# Binding a helical surface of a DUF1643 protein

The surface in question belongs to a DUF1643 domain-containing protein from Bacillales. It is mostly helical, with a few hydrophobic side chains set among charged ones. The binder is a 66-residue minibinder.

Target sequence: MFDSSSELDCKYRYLLKCDWDISLPKVTFVMLNPSVADTNICDPTLSRCINYAKKWGYGGINAVNLFAYISTDPKQLKKKTDPVGKLNDKYIIEAVEDSKLVVFAWGTEYGKLNNRNRKVVALLKTYKPHCLKKTKDGDPSHPLYLSKDLTPISY

Starting binder: MLEEMERNLEEIVDHLAGMPGYSKEEKLRLFKRFAKRAMEYYGVETEESRRIYRRLRRELRRRLNQ

Predicted structure:
């Protein structure tokens, strides 16, 4: 039987949904990568996204990622043969088609790995993506440690 | 512009051609939706853009059959 720790290292999370009012439209957030697969209730980043979506008048979020590989340390993405995951683009498309707003929020530096940020921007360009804030290098800022009162801006 | 739309749709063909999890027919339907959205986004709902769409749809179909 294989070591259980090696199975956890191979896991991908393509999509996480959280809905609180099915009568309202949804927001898709595109982040860098999932940090912990099994913690869907206390993730500070997810909580911030939910709170933004509620303030903006939305009824749910879809959380997707540039890379579906689960890791708390983004440096690990550089070490993986396939950090994106084979089904990731499929889930990204399905999430944005289920949404009225798309917000990029993958932060600095790591989105450039294998031109992944450019590829996702090209895939989603016609959905008119937004962000919370742009970094000085043009990356869409990560949601943590930003003002709670931001509104989406065009990316 | 028309050139920008064409480049965007070429990237979409590349994404769809290599994407698992959809049937060939689903990918062709997705491409049609992407193309309609792109024509609206770039403001080029013309016969020229429909021609580009048809050419790129044939290209996608060829790649899916390989």
């Amino acid at each position: 039987m294989f070591d259980s720790s090696s199975e956890l290292d191979c896991k991908y999370r393509y999509l996480l949904k959280c809905d609180w009012d099915i009568s309202l439209p949804k927001v898709t957030f595109v982040m860098l990568n999932p940090s912990v697969a099994d913690t869907n209730i206390c993730d500070p980043t997810l909580s911030r996204c939910i709170n933004y979506a509620k303030k903006w008048g939305y009824g749910g979020i879809n959380a997707v990622n540039l890379f579906a590989y689960i890791s708390t340390d983004p440096k690990q993405l550089k070490k993986k043969t396939d950090p994106v995951g084979k089904l990731n683009d499929k889930y990204i498309i399905e999430a944005v088609e289920d949404s009225k707003l798309v917000v990029f929020a993958w932060g600095t530096e790591y989105g450039k790995l294998n031109n992944r940020n450019r590829k996702v921007v090209a895939l989603l360009k016609t959905y008119k993506p937004h962000c919370l804030k742009k970094t000085k290098d043009g990356d869409p800022s990560h949601p943590l440690y930003l003002s709670k009162d931001l509104t989406p801006i065009s990316y | 512009m028309l050139e920008e739309m064409e480049r965007n749709l070429e990237e979409i063909v590349d994404h769809l051609a290599g994407m698992p999890g959809y049937s060939k027919e689903e990918k062709l339907r997705l491409f049609k939706r992407f193309a309609k959205r792109a024509m609206e986004y770039y403001g080029v709902e013309t016969e020229e853009s429909r021609r580009i769409y048809r050419r790129l749809r044939r290209e996608l179909r060829r790649r899916l059959n390989q």

All structures and binding effects here are computed, and none is measured.

Initially, the binder's first helix lies against target K119, A122 and L123. The following loop covers target K86, D89, K90, I93 and E94. The second helix reaches target E97 and K125 through K128, with binder F34 resting on I93, L123 and Y127.

Each variant is built on the incumbent, the best design so far, and compared with it. Replacements always refer to the binder.

## E11L + R33A + Y41F

Checked in silico, this trio looks like a major downgrade, with no reliable bound arrangement. In the incumbent, first-helix E11 touches target A122. On the second helix, R33 forms a salt bridge with target E97, and Y41 lies against target K125, T126 and K128. Alanine cannot make that bridge, a plausible cause, though the other replacements may contribute.

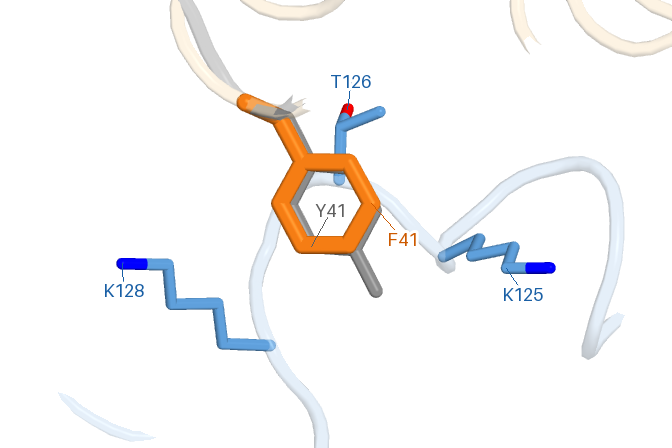
Y41F laid onto the earlier pose near target K125, T126 and K128, with the old side chain gray, the new one orange and target residues blue. Throughout, dashed lines are the polar contacts of just the one model drawn; the text counts only contacts that most of the models share.

## I12S + A38L

This variant is predicted to bind far more weakly than the incumbent, and its placement is uncertain. First-helix I12 packs against target L123, while second-helix A38 only grazes target T126. Small, polar serine is a poor partner for leucine, and the extra bulk at 38 may cause crowding.

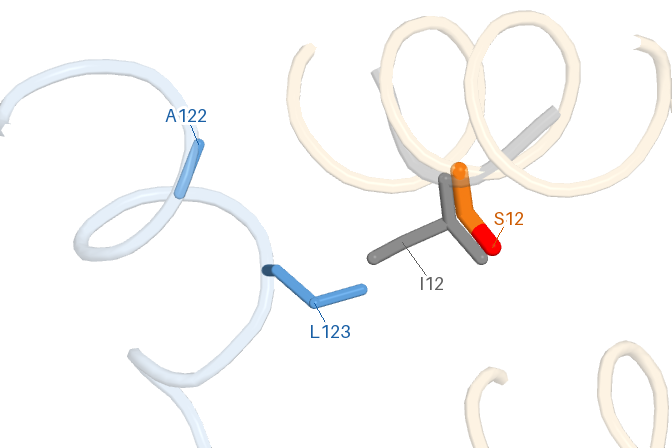
I12S laid onto the earlier pose, beside target A122 and L123.

## M19E + P20W + Y22H

Given these loop replacements, the model expects greatly diminished binding. W20 still touches target K86, and H22 keeps tyrosine's contact with target K90 and hydrogen bond to E94. M19 lies against target D89 and I93, whereas E19 leaves I93 and hydrogen-bonds to the K90 backbone. Trading hydrophobic contact for a negative charge beside D89 may be the cost.

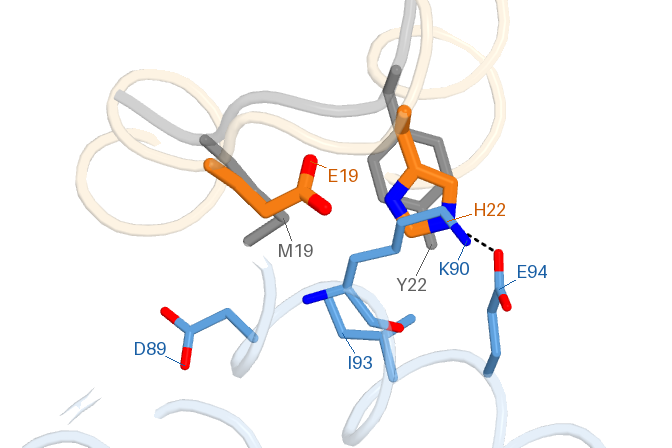
M19E and Y22H with target D89, K90, I93 and E94.

## P20G + Y22F

This loop pair is predicted to be roughly inconsequential for binding. Proline's packing against target K86 gives way to a backbone-to-backbone hydrogen bond, using an amide hydrogen that proline lacks. F22 stays against target K90 but has no hydroxyl to bond with E94. Elsewhere, binder R37 gains a hydrogen bond to the target T126 backbone, and binder Y42 touches target K125. Gains and losses may cancel.

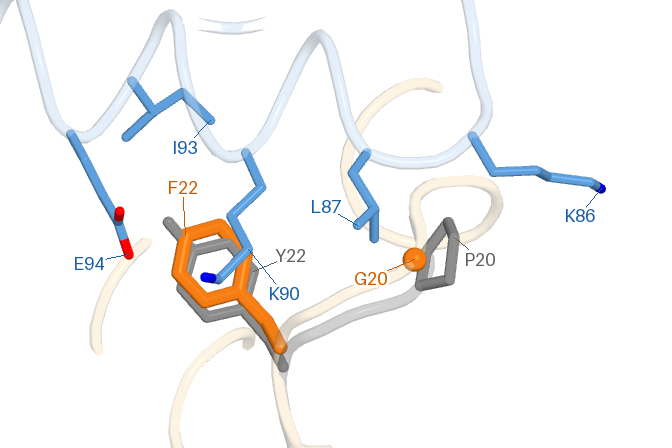
Y22F and P20G with target K86, L87, K90, I93 and E94.

## I12V + G21D + Y22E

In silico, these look like a severe downgrade, and no dependable complex emerges. Valine shortens the side chain facing target L123. Aspartate restricts the loop where G21 skims target L87 and K90. Glutamate removes the ring lying on K90 and puts a negative charge near target E94. Any of these could be responsible.

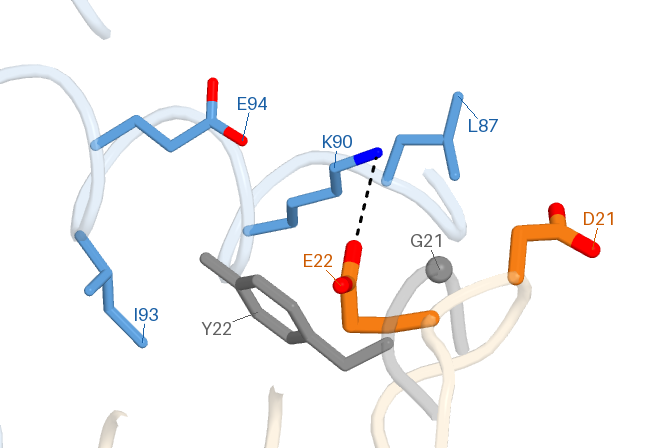
Y22E and G21D with target L87, K90, I93 and E94.

## H15M + E45D

This variant is expected to bind more strongly, and it becomes the incumbent. First-helix H15 packs against target K119 and L123 and hydrogen-bonds to D89 and the K119 backbone. Methionine keeps the packing and gives up the hydrogen bonds. Its flexible, nonpolar chain may better suit leucine and the hydrocarbon stem of lysine. Loop position 45 makes no lasting target contact either way, but an indirect contribution remains possible.

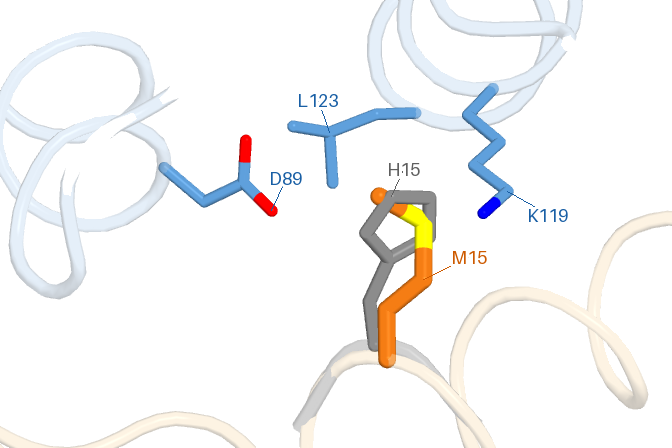
H15M with target D89, K119 and L123.

## M15K + R33Y

Given this pair, the model expects sharply diminished binding and finds no convincing pose. Lysine brings a positive charge to where M15 meets target K119 and L123, while tyrosine cannot reproduce R33's salt bridge with target E97. Both changes plausibly spoil the electrostatic match.

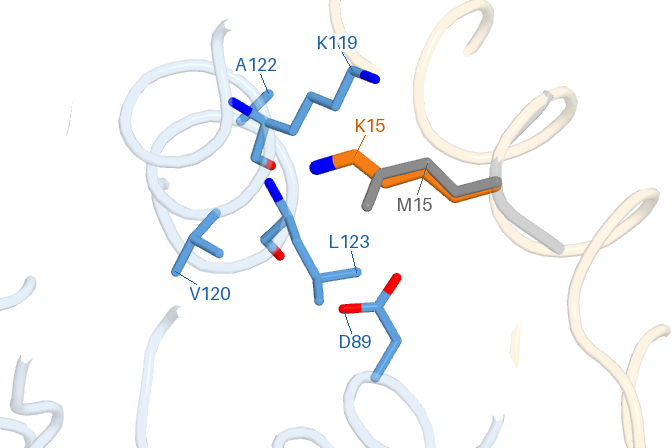
M15K laid onto the earlier pose, among target D89, K119, V120, A122 and L123.

## G21W + Y22W

Placed in the incumbent's loop, these tryptophans seem highly unfavorable to predicted binding. W21 presses on target K86 and L87, where glycine hardly reaches the surface. W22 contacts target K90 and I93 but lacks the hydrogen bond Y22 now makes to the K90 backbone.

Although binder R37 gains a bond to the target T126 backbone, binder I12, M19 and P20 lose their packing on L123, I93 and K86, respectively. The bulky rings apparently displace their neighbors.

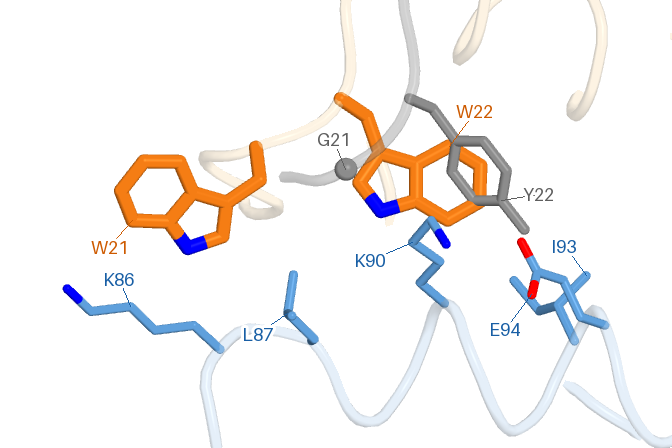
Y22W and G21W with target K86, L87, K90, I93 and E94.

## I12V + M15L + L30I

Checked computationally, this set looks like a steep downgrade. V12 loses isoleucine's contact with target L123. L15 keeps L123 but, unlike methionine, misses target K119. On the second helix, I30 loses leucine's marginal touch on target I93. All three stay hydrophobic, which suggests that reach and shape matter too.

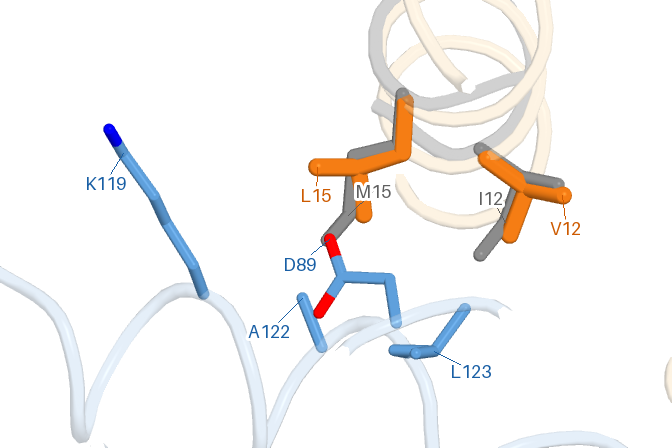
M15L and I12V with target D89, K119, A122 and L123.

## Y22F + R37A

This variant is predicted to bind much more weakly than the incumbent. F22 stays on target K90 but drops the hydrogen bond to its backbone. Second-helix R37, currently bridging to target E97 and lying against T126 and Y127, becomes an alanine that just brushes T126. Binder I12 also leaves target L123. Since Y22F was tolerated alongside P20G, the missing arginine is the likelier cause.

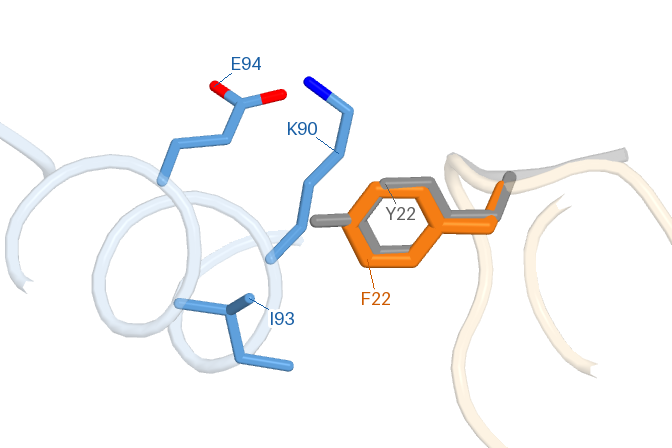
Y22F with target K90, I93 and E94.

## E11N + R33A

With these replacements, the model expects greatly reduced binding and cannot place the binder reliably. Asparagine shortens the side chain touching target A122, and alanine removes the bridge to target E97. The recurring losses with R33 replacements implicate that bridge, although R33 is never changed alone.

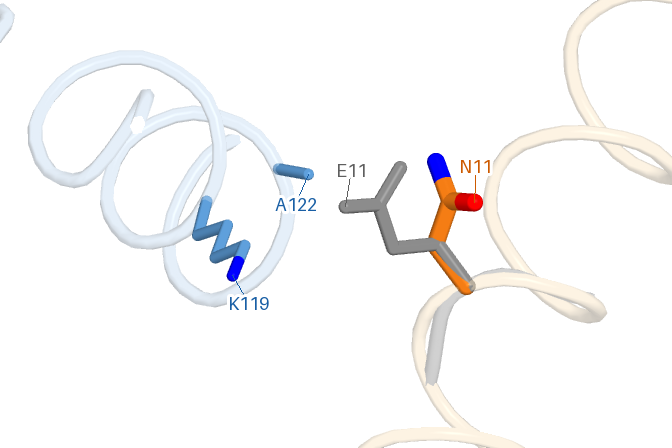
E11N laid onto the earlier pose, near target K119 and A122.

## M15S + K32R

This pair appears strongly unfavorable to modelled binding, leaving no trustworthy pose. Serine is probably too short to cover target K119 and L123 as methionine does. Second-helix K32 has no persistent target contact and arginine preserves its charge, so suspicion falls mainly on position 15.

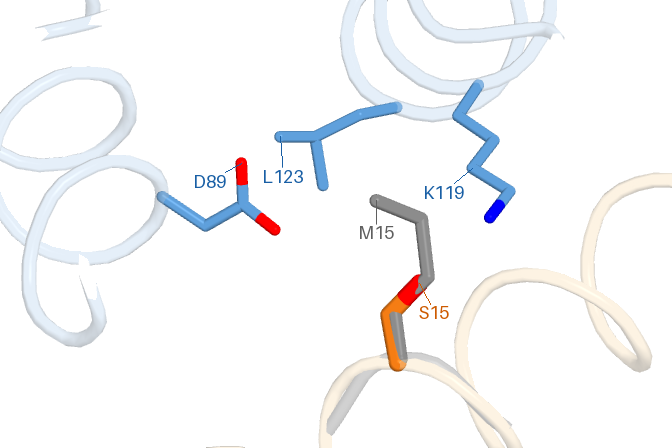
M15S laid onto the earlier pose, near target D89, K119 and L123.

## P20N + G21P

In silico, this loop change looks like a downgrade. P20 packs against target K86 and L87, whereas N20 only grazes K86. P21 sits more closely on target L87 and K90 than glycine does. Binder R37 gains a hydrogen bond to target T126, but binder I12 loses L123. Moving the rigid proline may reshape the loop and shift the first helix.

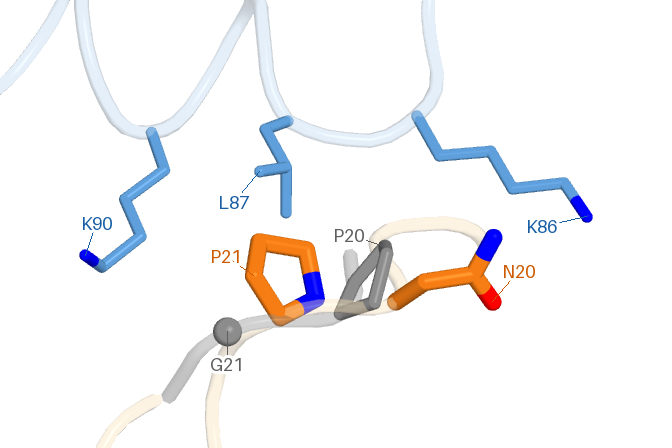
G21P and P20N with target K86, L87 and K90.

## E3R + M39V + I52V

This variant is predicted to bind more strongly, and it takes over as incumbent. The positions lie on the first, second and third helices, respectively, and none has a steady target contact before or after. The contacts therefore do not explain the gain. Altered charge or internal packing is a possibility.

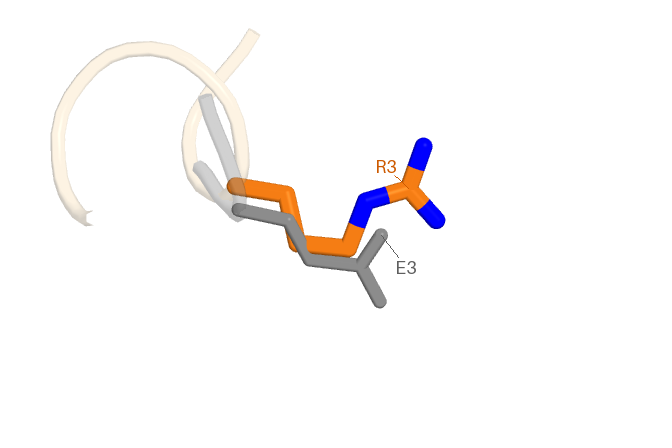
E3R, with no target residue close enough to be drawn.

## P20G + F31L

Given this pair, the model expects improved binding, so it is carried forward. G20 again exchanges proline's packing for a backbone hydrogen bond with target K86. Second-helix position 31 has no steady target contact as either residue. Binder R37 gains a hydrogen bond to target T126, while binder Y22 loses its bond to the K90 backbone and binder F34 leaves Y127. Glycine may help seat the loop, but the gain cannot be separated from F31L.

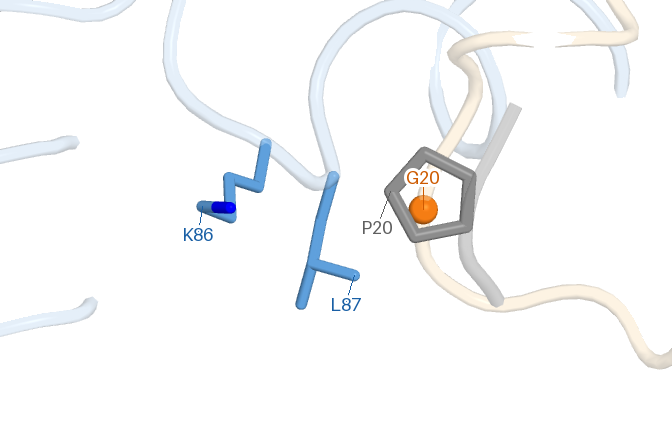
P20G with target K86 and L87.

## E11R + R33L + R37T

These replacements seem very unfavorable to predicted binding, and the pose becomes uncertain. R11 reverses the charge beside target A122, near K119. Leucine removes the bridge to target E97. Threonine probably lacks the reach with which R37 hydrogen-bonds to target T126 and packs against T126 and Y127.

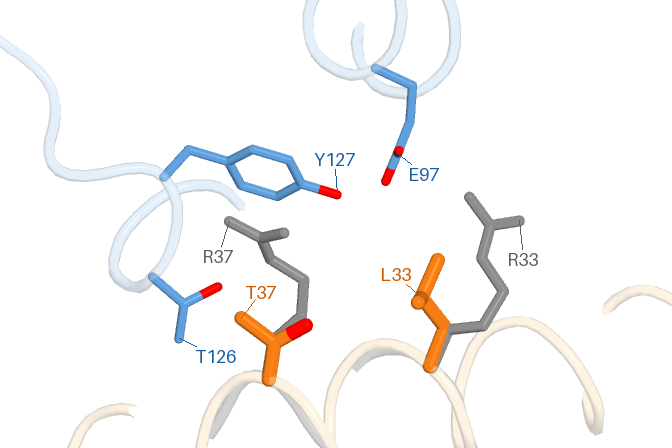
R37T and R33L laid onto the earlier pose, with target E97, T126 and Y127.

## E11I + I12W + R37K

Checked in silico, this combination looks like a large downgrade. I11 contacts target L123 where glutamate touches A122, and W12 extends from L123 to I93. K37 keeps arginine's packing on target T126 and Y127 but loses the hydrogen bonds to T126.

Binder M15 moves from target K119 toward D89 and I93, and binder M19 gains K90. Binder G20 loses its bond to K86, and binder F34 leaves L123. Tryptophan's bulk may force this rearrangement, in which new contacts displace established ones.

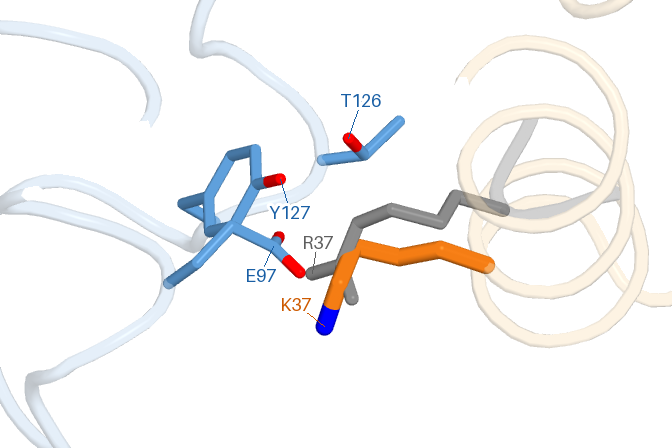
R37K with target E97, T126 and Y127.

## The final design

The best design carries E3R + H15M + P20G + F31L + M39V + E45D + I52V. It is predicted to bind far better than the starting binder, with a confidently modelled interface.

Final binder: MLREMERNLEEIVDMLAGMGGYSKEEKLRLLKRFAKRAVEYYGVDTEESRRVYRRLRRELRRRLNQ

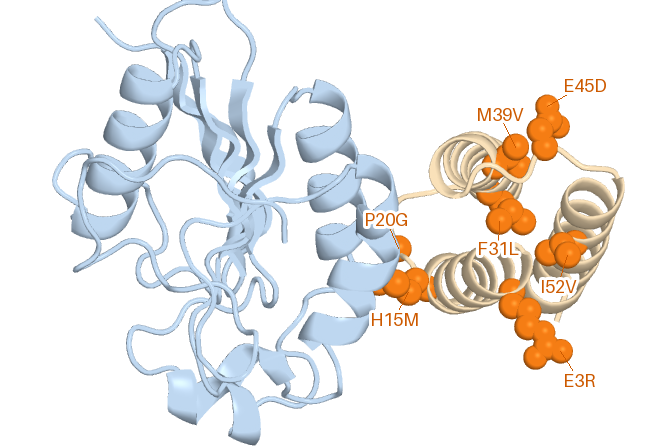
The final complex, with the target pale blue, the binder pale orange and side chains that differ from the start as orange spheres.

## What this target wants

The predictions favor well-fitted hydrophobic coverage of target I93 and L123, supplied by binder I12, M15, M19 and F34. Position 12 does best with isoleucine, and position 15 with a long, flexible, uncharged side chain that also reaches target K119.

In the loop, they favor glycine at 20, bonded to the target K86 backbone, glycine at 21, and tyrosine at 22 against target K90, with phenylalanine tolerated in one setting. On the second helix, they favor arginine at both 33, for target E97, and 37, for target T126 and Y127. Binder N8 and E11 at target A122, and Y41 along target K125, T126 and K128, complete the rim.

The predictions argue against removing either arginine, shrinking or enlarging position 12, putting charge at 15 or 19, and crowding the loop with tryptophan. Because every variant combines replacements, these preferences for individual positions remain inferences.